# A nanobody against a single-stranded DNA-binding protein, edit by edit

The target is a bacterial single-stranded DNA-binding protein, from the Terrabacteria group, and the chain shown may be one domain of it. Proteins of this family coat and protect exposed DNA strands.

Target sequence: MAVRGLNKVFLIGNLGADPEMRYTPSGRAVTTFRLAVSRTWKDPNTGEQQQDTQWFRVVAWAQLAEICNRYLSRGRQVFVEGRLQTRSWEGQDGTRRYVTEVVAQDVVLLGAAPAVAEELPAIDLGVPPEEGLEEEEELPF

The binder is a nanobody, a single antibody domain that makes contact mainly through three loops, CDR1 to CDR3.

Starting nanobody: QVQLQESGGGLVQAGGSLRLSCAASGSPVSENIVTWYRQAPGKQREWVATMLRSGQKLYASSVEGRFTLSRDNAKNTVYLQMNSLKPEDTAVYYCNLMRSGREYWGQGTQVTVSS

Computed backbone of the complex, before any changes:
Amino acid sequence: MAVRGLNKVFLIGNLGADPEMRYTPSGRAVTTFRLAVSRTWKDPNTGEQQQDTQWFRVVAWAQLAEICNRYLSRGRQVFVEGRLQTRSWEGQDGTRRYVTEVVAQDVVLLGAAPAVAEELPAIDLGVPPEEGLEEEEELPF
Amino acid sequence: QVQLQESGGGLVQAGGSLRLSCAASGSPVSENIVTWYRQAPGKQREWVATMLRSGQKLYASSVEGRFTLSRDNAKNTVYLQMNSLKPEDTAVYYCNLMRSGREYWGQGTQVTVSS
């Protein structure tokens, strides 16, 4: 009997830059983008509004890749349902490097046109190589 | 096994209307991203419209305002209402269902728009 787990992620956030679409050697479309997910709260001691932003790498395949590439742009708000996937590669210095990405299973396009994109902070998390990037077969349930 | 059957194609004069149907079995259309593509002879497959699981509808700029998606969950069918048809819309129209990265395709239905 196979052991089963649950791997689900739900995000609402804004794109930090335009998505990038590529085709794998096998011809499958893949689109990647970085998603800023912010929260705000009031500091209980000072009463001042505080903000924290977390960045996620999102990978979309096939039809979702084409939709994301066409309709998303810097600043656009999007809801993403997906799963986490960690992959690794050897860096130029010989060290093993890792990235955790959200593999999108569904999206909902939110918000208006990207006129507010310039208000998002620019974050450079590095660009992992595309080696080892692969779409997994749908899991049985 | 998931199976799809497109229907509703045919010959129509420019300015006319057709409604395409994508009837599915083996998977609910409401649990899938449903996409219409089209392919004219000698051309690459072109994206036409997508209904996301939420019901959000997205259209290629070439068809926006003229084509409308709808879904009937009781019949497990997605429709593409095509109005104000142009000769450029002539193609075989394909339905695609996608769930968790796995996709399913129909055999296509021919739409021919005469001038």

Residues are numbered sequentially along each chain. The target's site combines a helix (Gln63, Leu64, Ile67, Tyr71), neighbouring strands (Glu81, Asp106, Val107, Leu109) and an acidic run near the chain's end (Glu134 to Glu138). Nothing here was measured in a laboratory: the structures are computed, and each effect is called from a structure prediction model's own score for the interface. Each variant edits the best design so far, the parent.

## CDR2 along the helix and strands

What happens when Tyr59, at the end of CDR2, loses its hydroxyl through Y59F? In the parent, the backbone of Tyr59 hydrogen-bonds to the target's Tyr71. Predicted affinity is essentially unchanged, and the parent stays. Phe59 keeps that backbone bond, which probably explains why the hydroxyl is not missed.

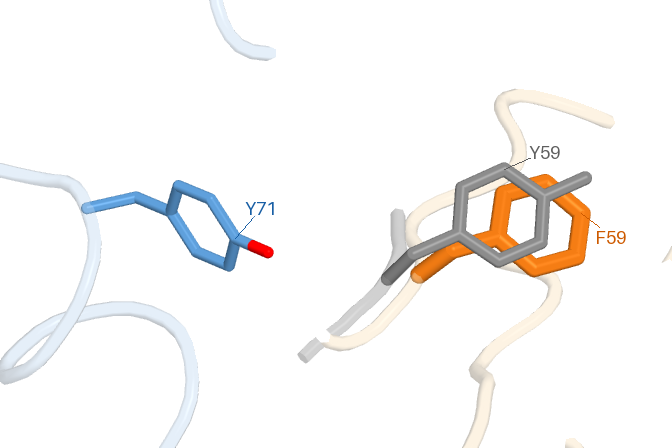
Y59F beside the target's Tyr71, with the old side chain in gray, the new one in orange and target residues in blue. Throughout, dashed lines are the polar contacts of just the one model drawn; a bond that most other predictions lack is treated as absent in the text.

Next door, can an aromatic ring replace a branched chain, as in L58F? Leu58 packs against the target's Ile67, Tyr71 and Leu109. The variant is a far better predicted binder and becomes the new parent. Phe58 covers the same three residues, while a few contacts elsewhere disappear, so the contacts alone do not explain the size of the gain. A broader aromatic surface on a greasy patch is a reasonable inference.

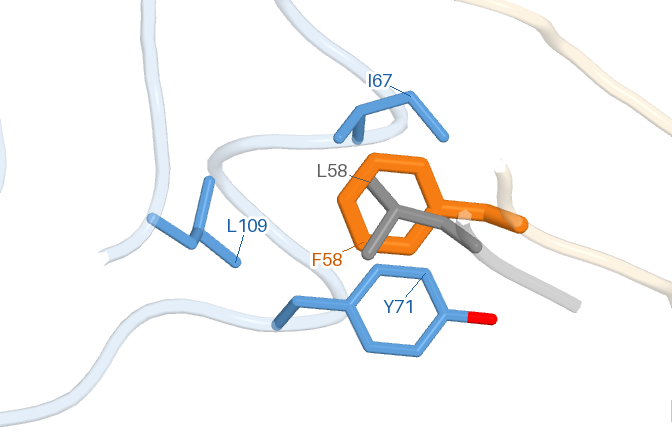
L58F with the target's Ile67, Tyr71 and Leu109.

What if CDR2 and CDR3 change together, in T50D+G101F+R102S? Thr50 rests on the target's Ile67, Gly101 offers a backbone hydrogen bond to Arg28, and Arg102 forms a salt bridge with Glu137. This variant is expected to reduce affinity greatly, so it is set aside. The model settles on no reliable arrangement, leaving no new contacts to read. Asp50 would put a charge beside oily Ile67, a plausible cost, but the three edits cannot be separated.

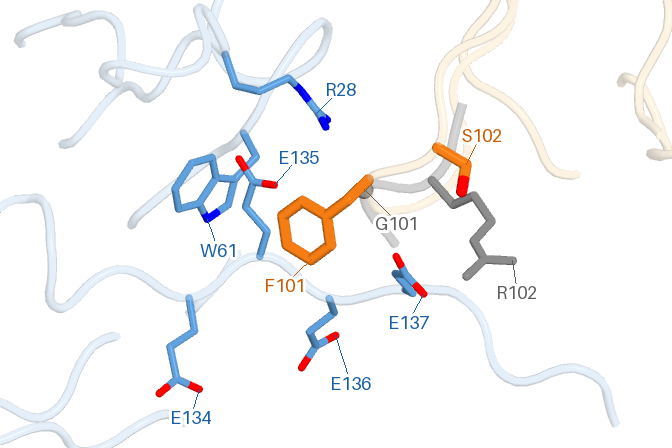
G101F and R102S near the target's Arg28, Trp61 and Glu134 to Glu137.

Is there room for a large ring at position 56, through Q56W? The side chain of Gln56 hydrogen-bonds to the backbone of the target's Leu109 and also packs on that residue. Predicted affinity falls sharply, and the parent is kept. No dependable pose emerges for Trp56. The likely trouble is size, together with the loss of glutamine's polar group.

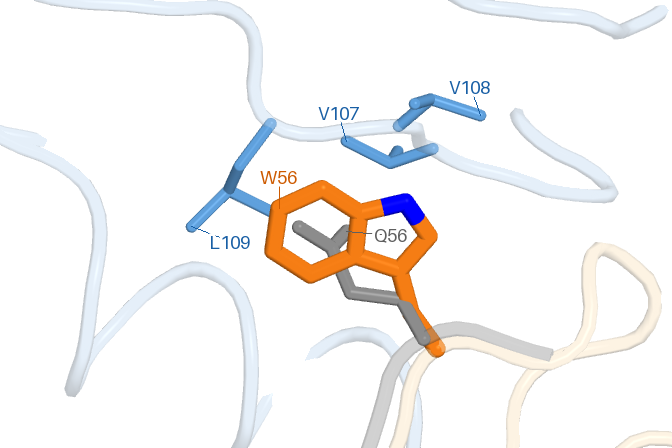
Q56W with the target's Val107, Val108 and Leu109.

And a ring at the tip of the same loop, S54F? Ser54 contributes a backbone hydrogen bond to the target's Asp106. The variant ranks level with the parent, which remains in place. Phe54 keeps the bond and adds packing on Phe79, Glu81, Asp106 and Val108, while the binder's Glu103 gains contact with Gln63. The extra greasy contact may be offset by placing a ring among acids.

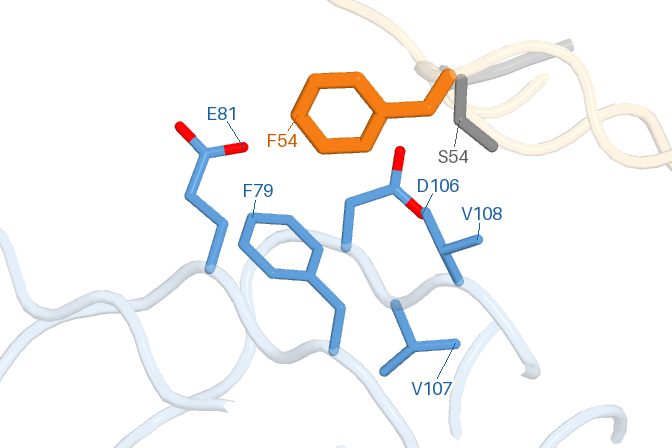
S54F with the target's Phe79, Glu81, Asp106, Val107 and Val108.

## CDR1 and its CDR2 neighbours

How does the center of the interface take three edits at once, I33Y+T35L+L52E? Ile33 packs on the target's Leu64, Thr35 makes slight contact with Gln63, and Leu52 lies against Val107. The result is a much poorer predicted binder, and the parent stands. Its pose is too uncertain to interpret. Glu52 would set a charge against greasy Val107, which may hurt, though no single edit can be blamed.

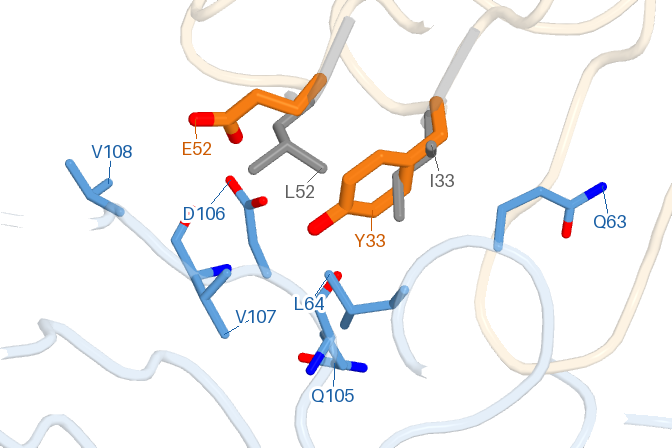
I33Y and L52E, laid onto the earlier design's pose, near the target's Gln63, Leu64 and Gln105 to Val108.

Would a smaller ring suit position 56, with Q56F? Gln56 still bonds to the backbone of Leu109 and packs on it. Again the variant is expected to reduce affinity by a wide margin, and it is not carried forward. Phe56 has no trustworthy placement either. Since phenylalanine cannot make glutamine's side-chain hydrogen bond, losing that bond is a likely part of the cost.

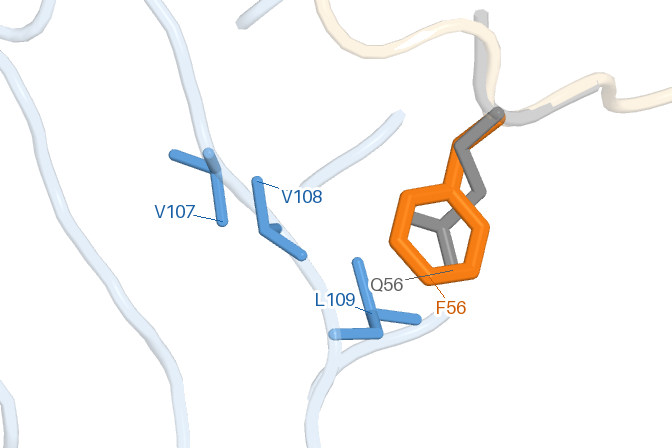
Q56F with the target's Val107, Val108 and Leu109.

What does I33F do on its own? Ile33 sits on the target's Leu64. This is a poorer predicted binder, by a clear but not drastic step, so the parent holds. Phe33 still meets Leu64 and also reaches Asp106, and the binder's Arg53 gains a salt bridge with Asp106. More contacts with a worse result is something the contact list does not explain; the bulkier ring may simply fit less well.

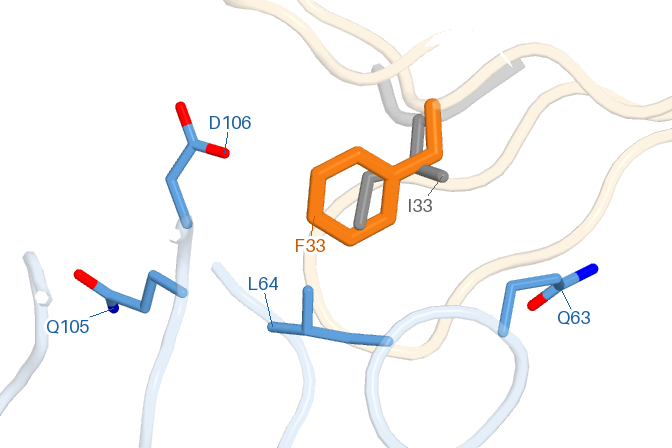
I33F with the target's Gln63, Leu64, Gln105 and Asp106.

## CDR3 and the acidic run

Does the kind of positive charge matter at position 102, in R102K? Arg102 forms a salt bridge with the target's Glu137. Predicted affinity hardly moves, and the parent is retained. Lys102 holds no lasting contact with the target, which suggests that the original salt bridge adds little to the prediction.

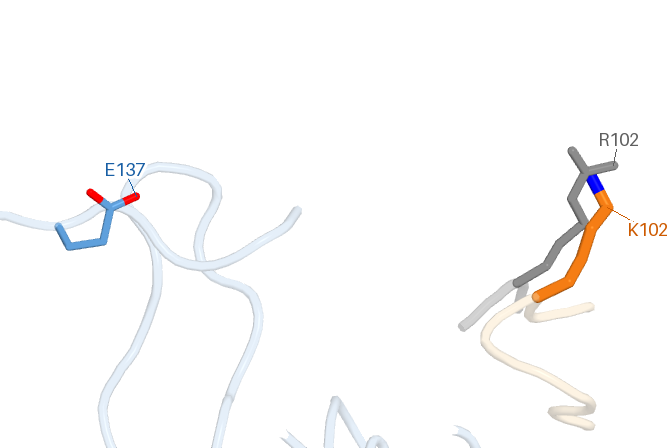
R102K beside the target's Glu137.

What comes of editing the tip of CDR2 and two CDR3 positions together, in R53K+R99P+G101I? Arg53 pairs with the target's Glu81 and packs on Asp106, Arg99 pairs with Glu138, and Gly101 makes its backbone bond to Arg28. The variant is expected to enhance affinity, and all three edits pass into the new parent. Lys53 still packs on Asp106, and Pro99 has no steady contact. Ile101 keeps the backbone bond and adds packing on Trp61 and Leu133. That greasy contact may outweigh two lost salt bridges, but the edits were not tested apart.

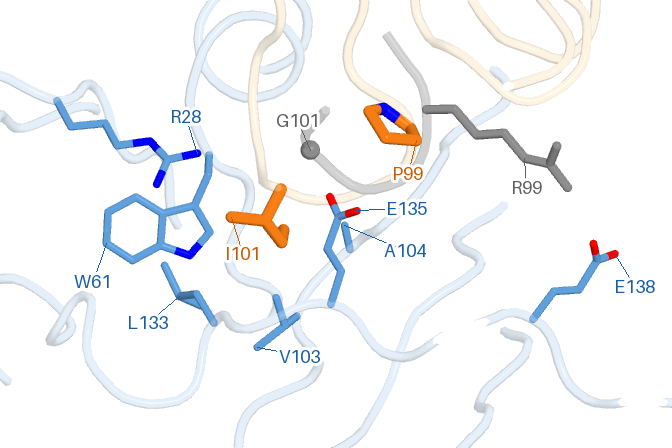
G101I and R99P near the target's Arg28, Trp61, Val103, Ala104, Leu133, Glu135 and Glu138.

Can position 100 carry a negative charge, as S100D asks? Ser100 hydrogen-bonds to the target's Gln105. The prediction is about even with the parent, which is left as it is. Asp100 gains a salt bridge with Arg83 and packs on Gln105 and Glu138, but it sits close to the like charge of Glu138, and the binder's Ile101 loses Leu133. Attraction and repulsion may roughly cancel.

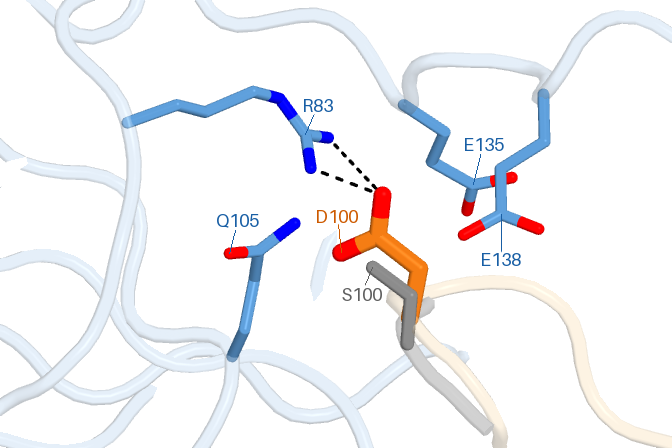
S100D with the target's Arg83, Gln105, Glu135 and Glu138.

## Between CDR2 and CDR3

What if the ring at position 58 gives way to an acid, F58E? Phe58 packs on the target's Ile67, Tyr71 and Leu109. Predicted affinity drops steeply, and the parent keeps its phenylalanine. The model finds no firm pose for the variant. A charged side chain is poorly suited to so greasy a patch, the probable reason.

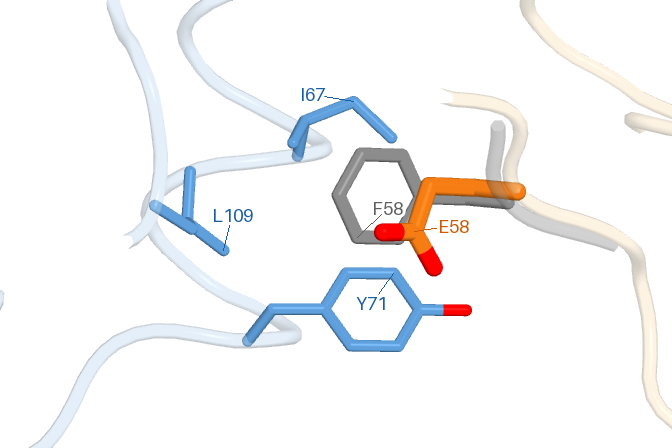
F58E, laid onto the earlier design's pose, with the target's Ile67, Tyr71 and Leu109.

Does position 100 need a side chain at all, given S100G? Ser100 bonds to the target's Gln105. The variant is predicted to bind about as well as the parent, which does not change. Gly100 instead makes a backbone hydrogen bond to Glu135, perhaps compensating for the lost one.

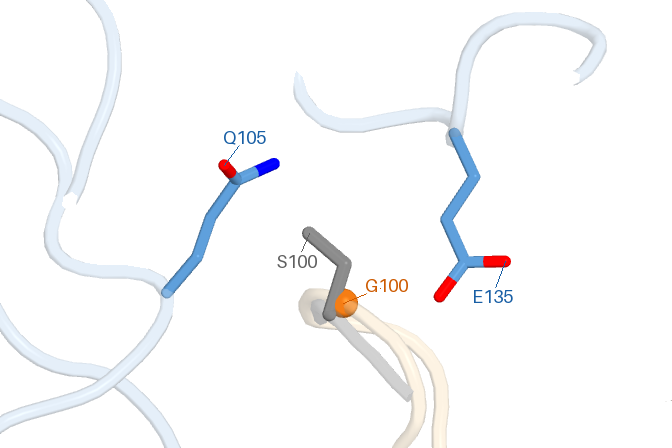
S100G with the target's Gln105 and Glu135.

How do three scattered edits fare in S54N+M98L+E103R? Ser54 makes light contact with the target's Asp106 and Val108, Met98 brushes the stretch from Trp61 to Leu64, and Glu103 hydrogen-bonds to Gln63 and packs on it. Together they make a far poorer predicted binder, and none is adopted. With no reliable pose, the contacts cannot say why. Reversing the charge at 103 is the most drastic change, but its share is unknown.

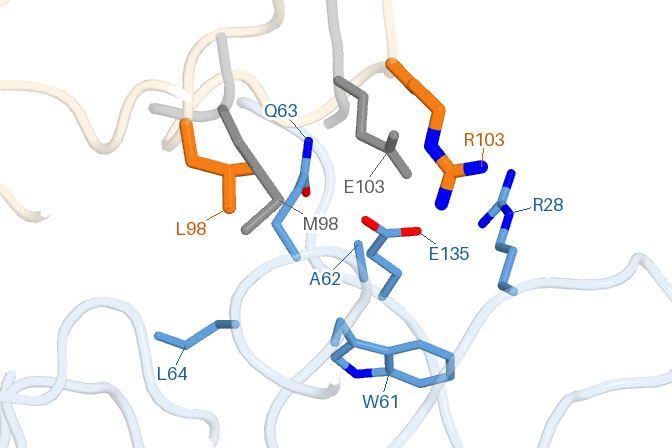
E103R and M98L near the target's Arg28, Trp61 to Leu64, and Glu135.

## The tip of CDR2 and the loops around it

What does a long, positive side chain do at position 54, in S54R? Ser54 only grazes the target's Asp106 and Val108. The variant is a better predicted binder and becomes the parent. Arg54 forms salt bridges with Glu81 and Asp106 and packs on Phe79 and Val108, while the backbone of the binder's Lys53 gains a hydrogen bond to Asp106. Opposite charges meeting is the likely source of the gain.

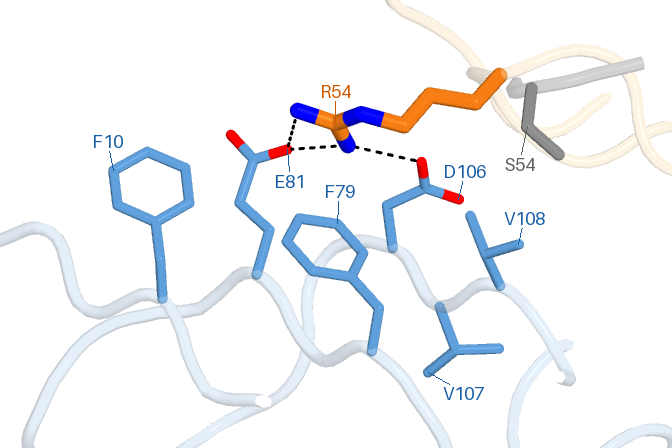
S54R with the target's Phe10, Phe79, Glu81, Asp106, Val107 and Val108.

Are lysine and arginine interchangeable next door, in K53R? The side chain of Lys53 bonds to the backbone of the target's Gln105; its own backbone bonds to Asp106, on which the residue also packs. The edit is expected to reduce affinity, plainly though not hugely, so Lys53 stays. Arg53 keeps the side-chain bond and the packing but loses the backbone bond. As the charge is the same, arginine's greater bulk may be what disturbs the fit.

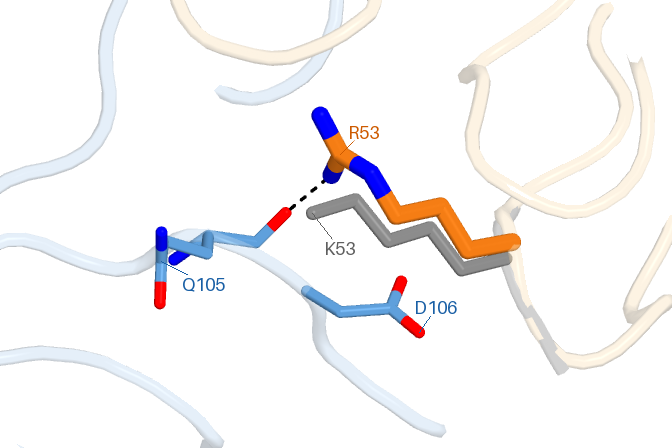
K53R with the target's Gln105 and Asp106.

Can proline stand in for isoleucine in CDR1, as in I33P? Ile33 packs on the target's Leu64. Predicted affinity falls heavily, and the parent is unchanged. Pro33 has no steady contact with the target. The binder's Leu52 now reaches Leu64 and Lys53 pairs with Glu81, but Trp47 loses Ile67, and both Lys53 and Ser100 lose their bonds to Gln105. Losing isoleucine's greasy contact probably contributes.

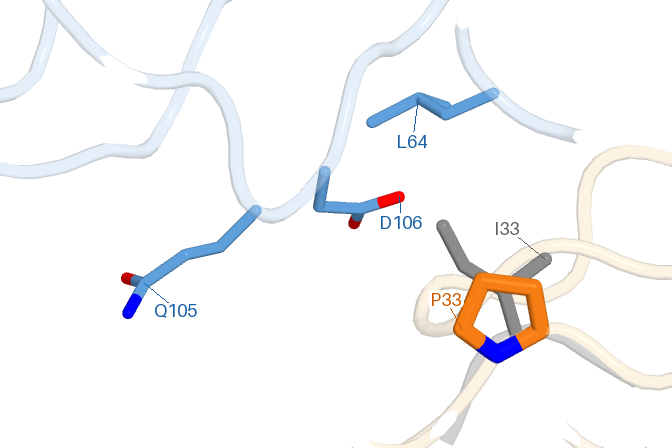
I33P with the target's Leu64, Gln105 and Asp106.

Finally, what if position 100 keeps a small side chain without the hydroxyl, S100A? Ser100 bonds to the target's Gln105 and packs on it. The variant is on a par with the parent, so serine remains. Ala100 packs on Gln105 and Glu135, and the binder's Pro99 also touches Glu135. This new packing may make up for the missing bond.

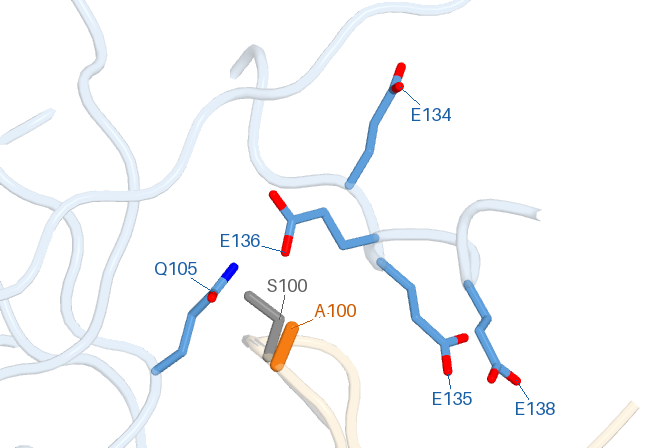
S100A with the target's Gln105, Glu134 to Glu136, and Glu138.

The overall best is therefore the parent carrying L58F, R53K+R99P+G101I and S54R, predicted to bind far better than the start.

Final nanobody: QVQLQESGGGLVQAGGSLRLSCAASGSPVSENIVTWYRQAPGKQREWVATMLKRGQKFYASSVEGRFTLSRDNAKNTVYLQMNSLKPEDTAVYYCNLMPSIREYWGQGTQVTVSS

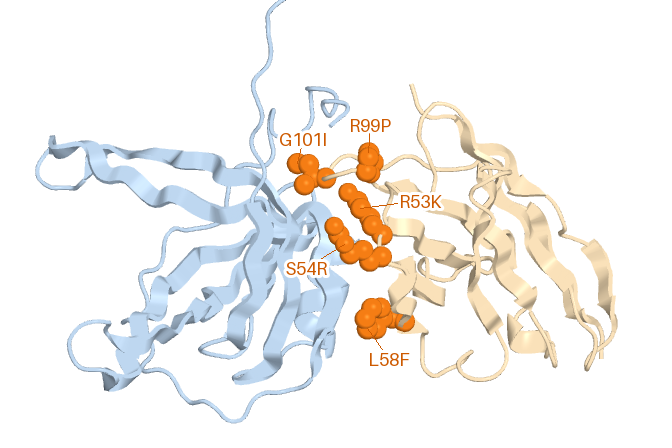
The whole final complex, with the target in pale blue, the binder in pale orange and the side chains that differ from the start as orange spheres.

## What this site wants from a binder

The predictions favor a greasy center with positive charge at one edge. Position 58 faces Ile67, Tyr71 and Leu109 and prefers an aromatic ring: phenylalanine improves on leucine, while glutamate fails badly. Position 33, over Leu64, favors isoleucine; phenylalanine is worse and proline much worse. Position 56 is best left as glutamine, which bonds to the backbone of Leu109, since both large rings tried there cost heavily.

At the tip of CDR2, arginine at 54 suits the acids Glu81 and Asp106, whereas phenylalanine, tried in an earlier parent, brought no gain. Lysine beats arginine at 53 once Arg54 is present. In CDR3, isoleucine at 101 seems to suit Trp61 and Leu133, though it arrived with two other edits. Position 100 tolerates serine, aspartate, glycine or alanine, and the charge at 102 can lose its partner at no clear cost.

The main thing to avoid is an acid against the greasy patch, shown directly at 58 and only suspected at 50 and 52, where other edits came along. Reversing the charge at 103 is likewise suspect but unproven: in the final model, Glu103 pairs with the target's Arg28, a partnership arginine could not offer.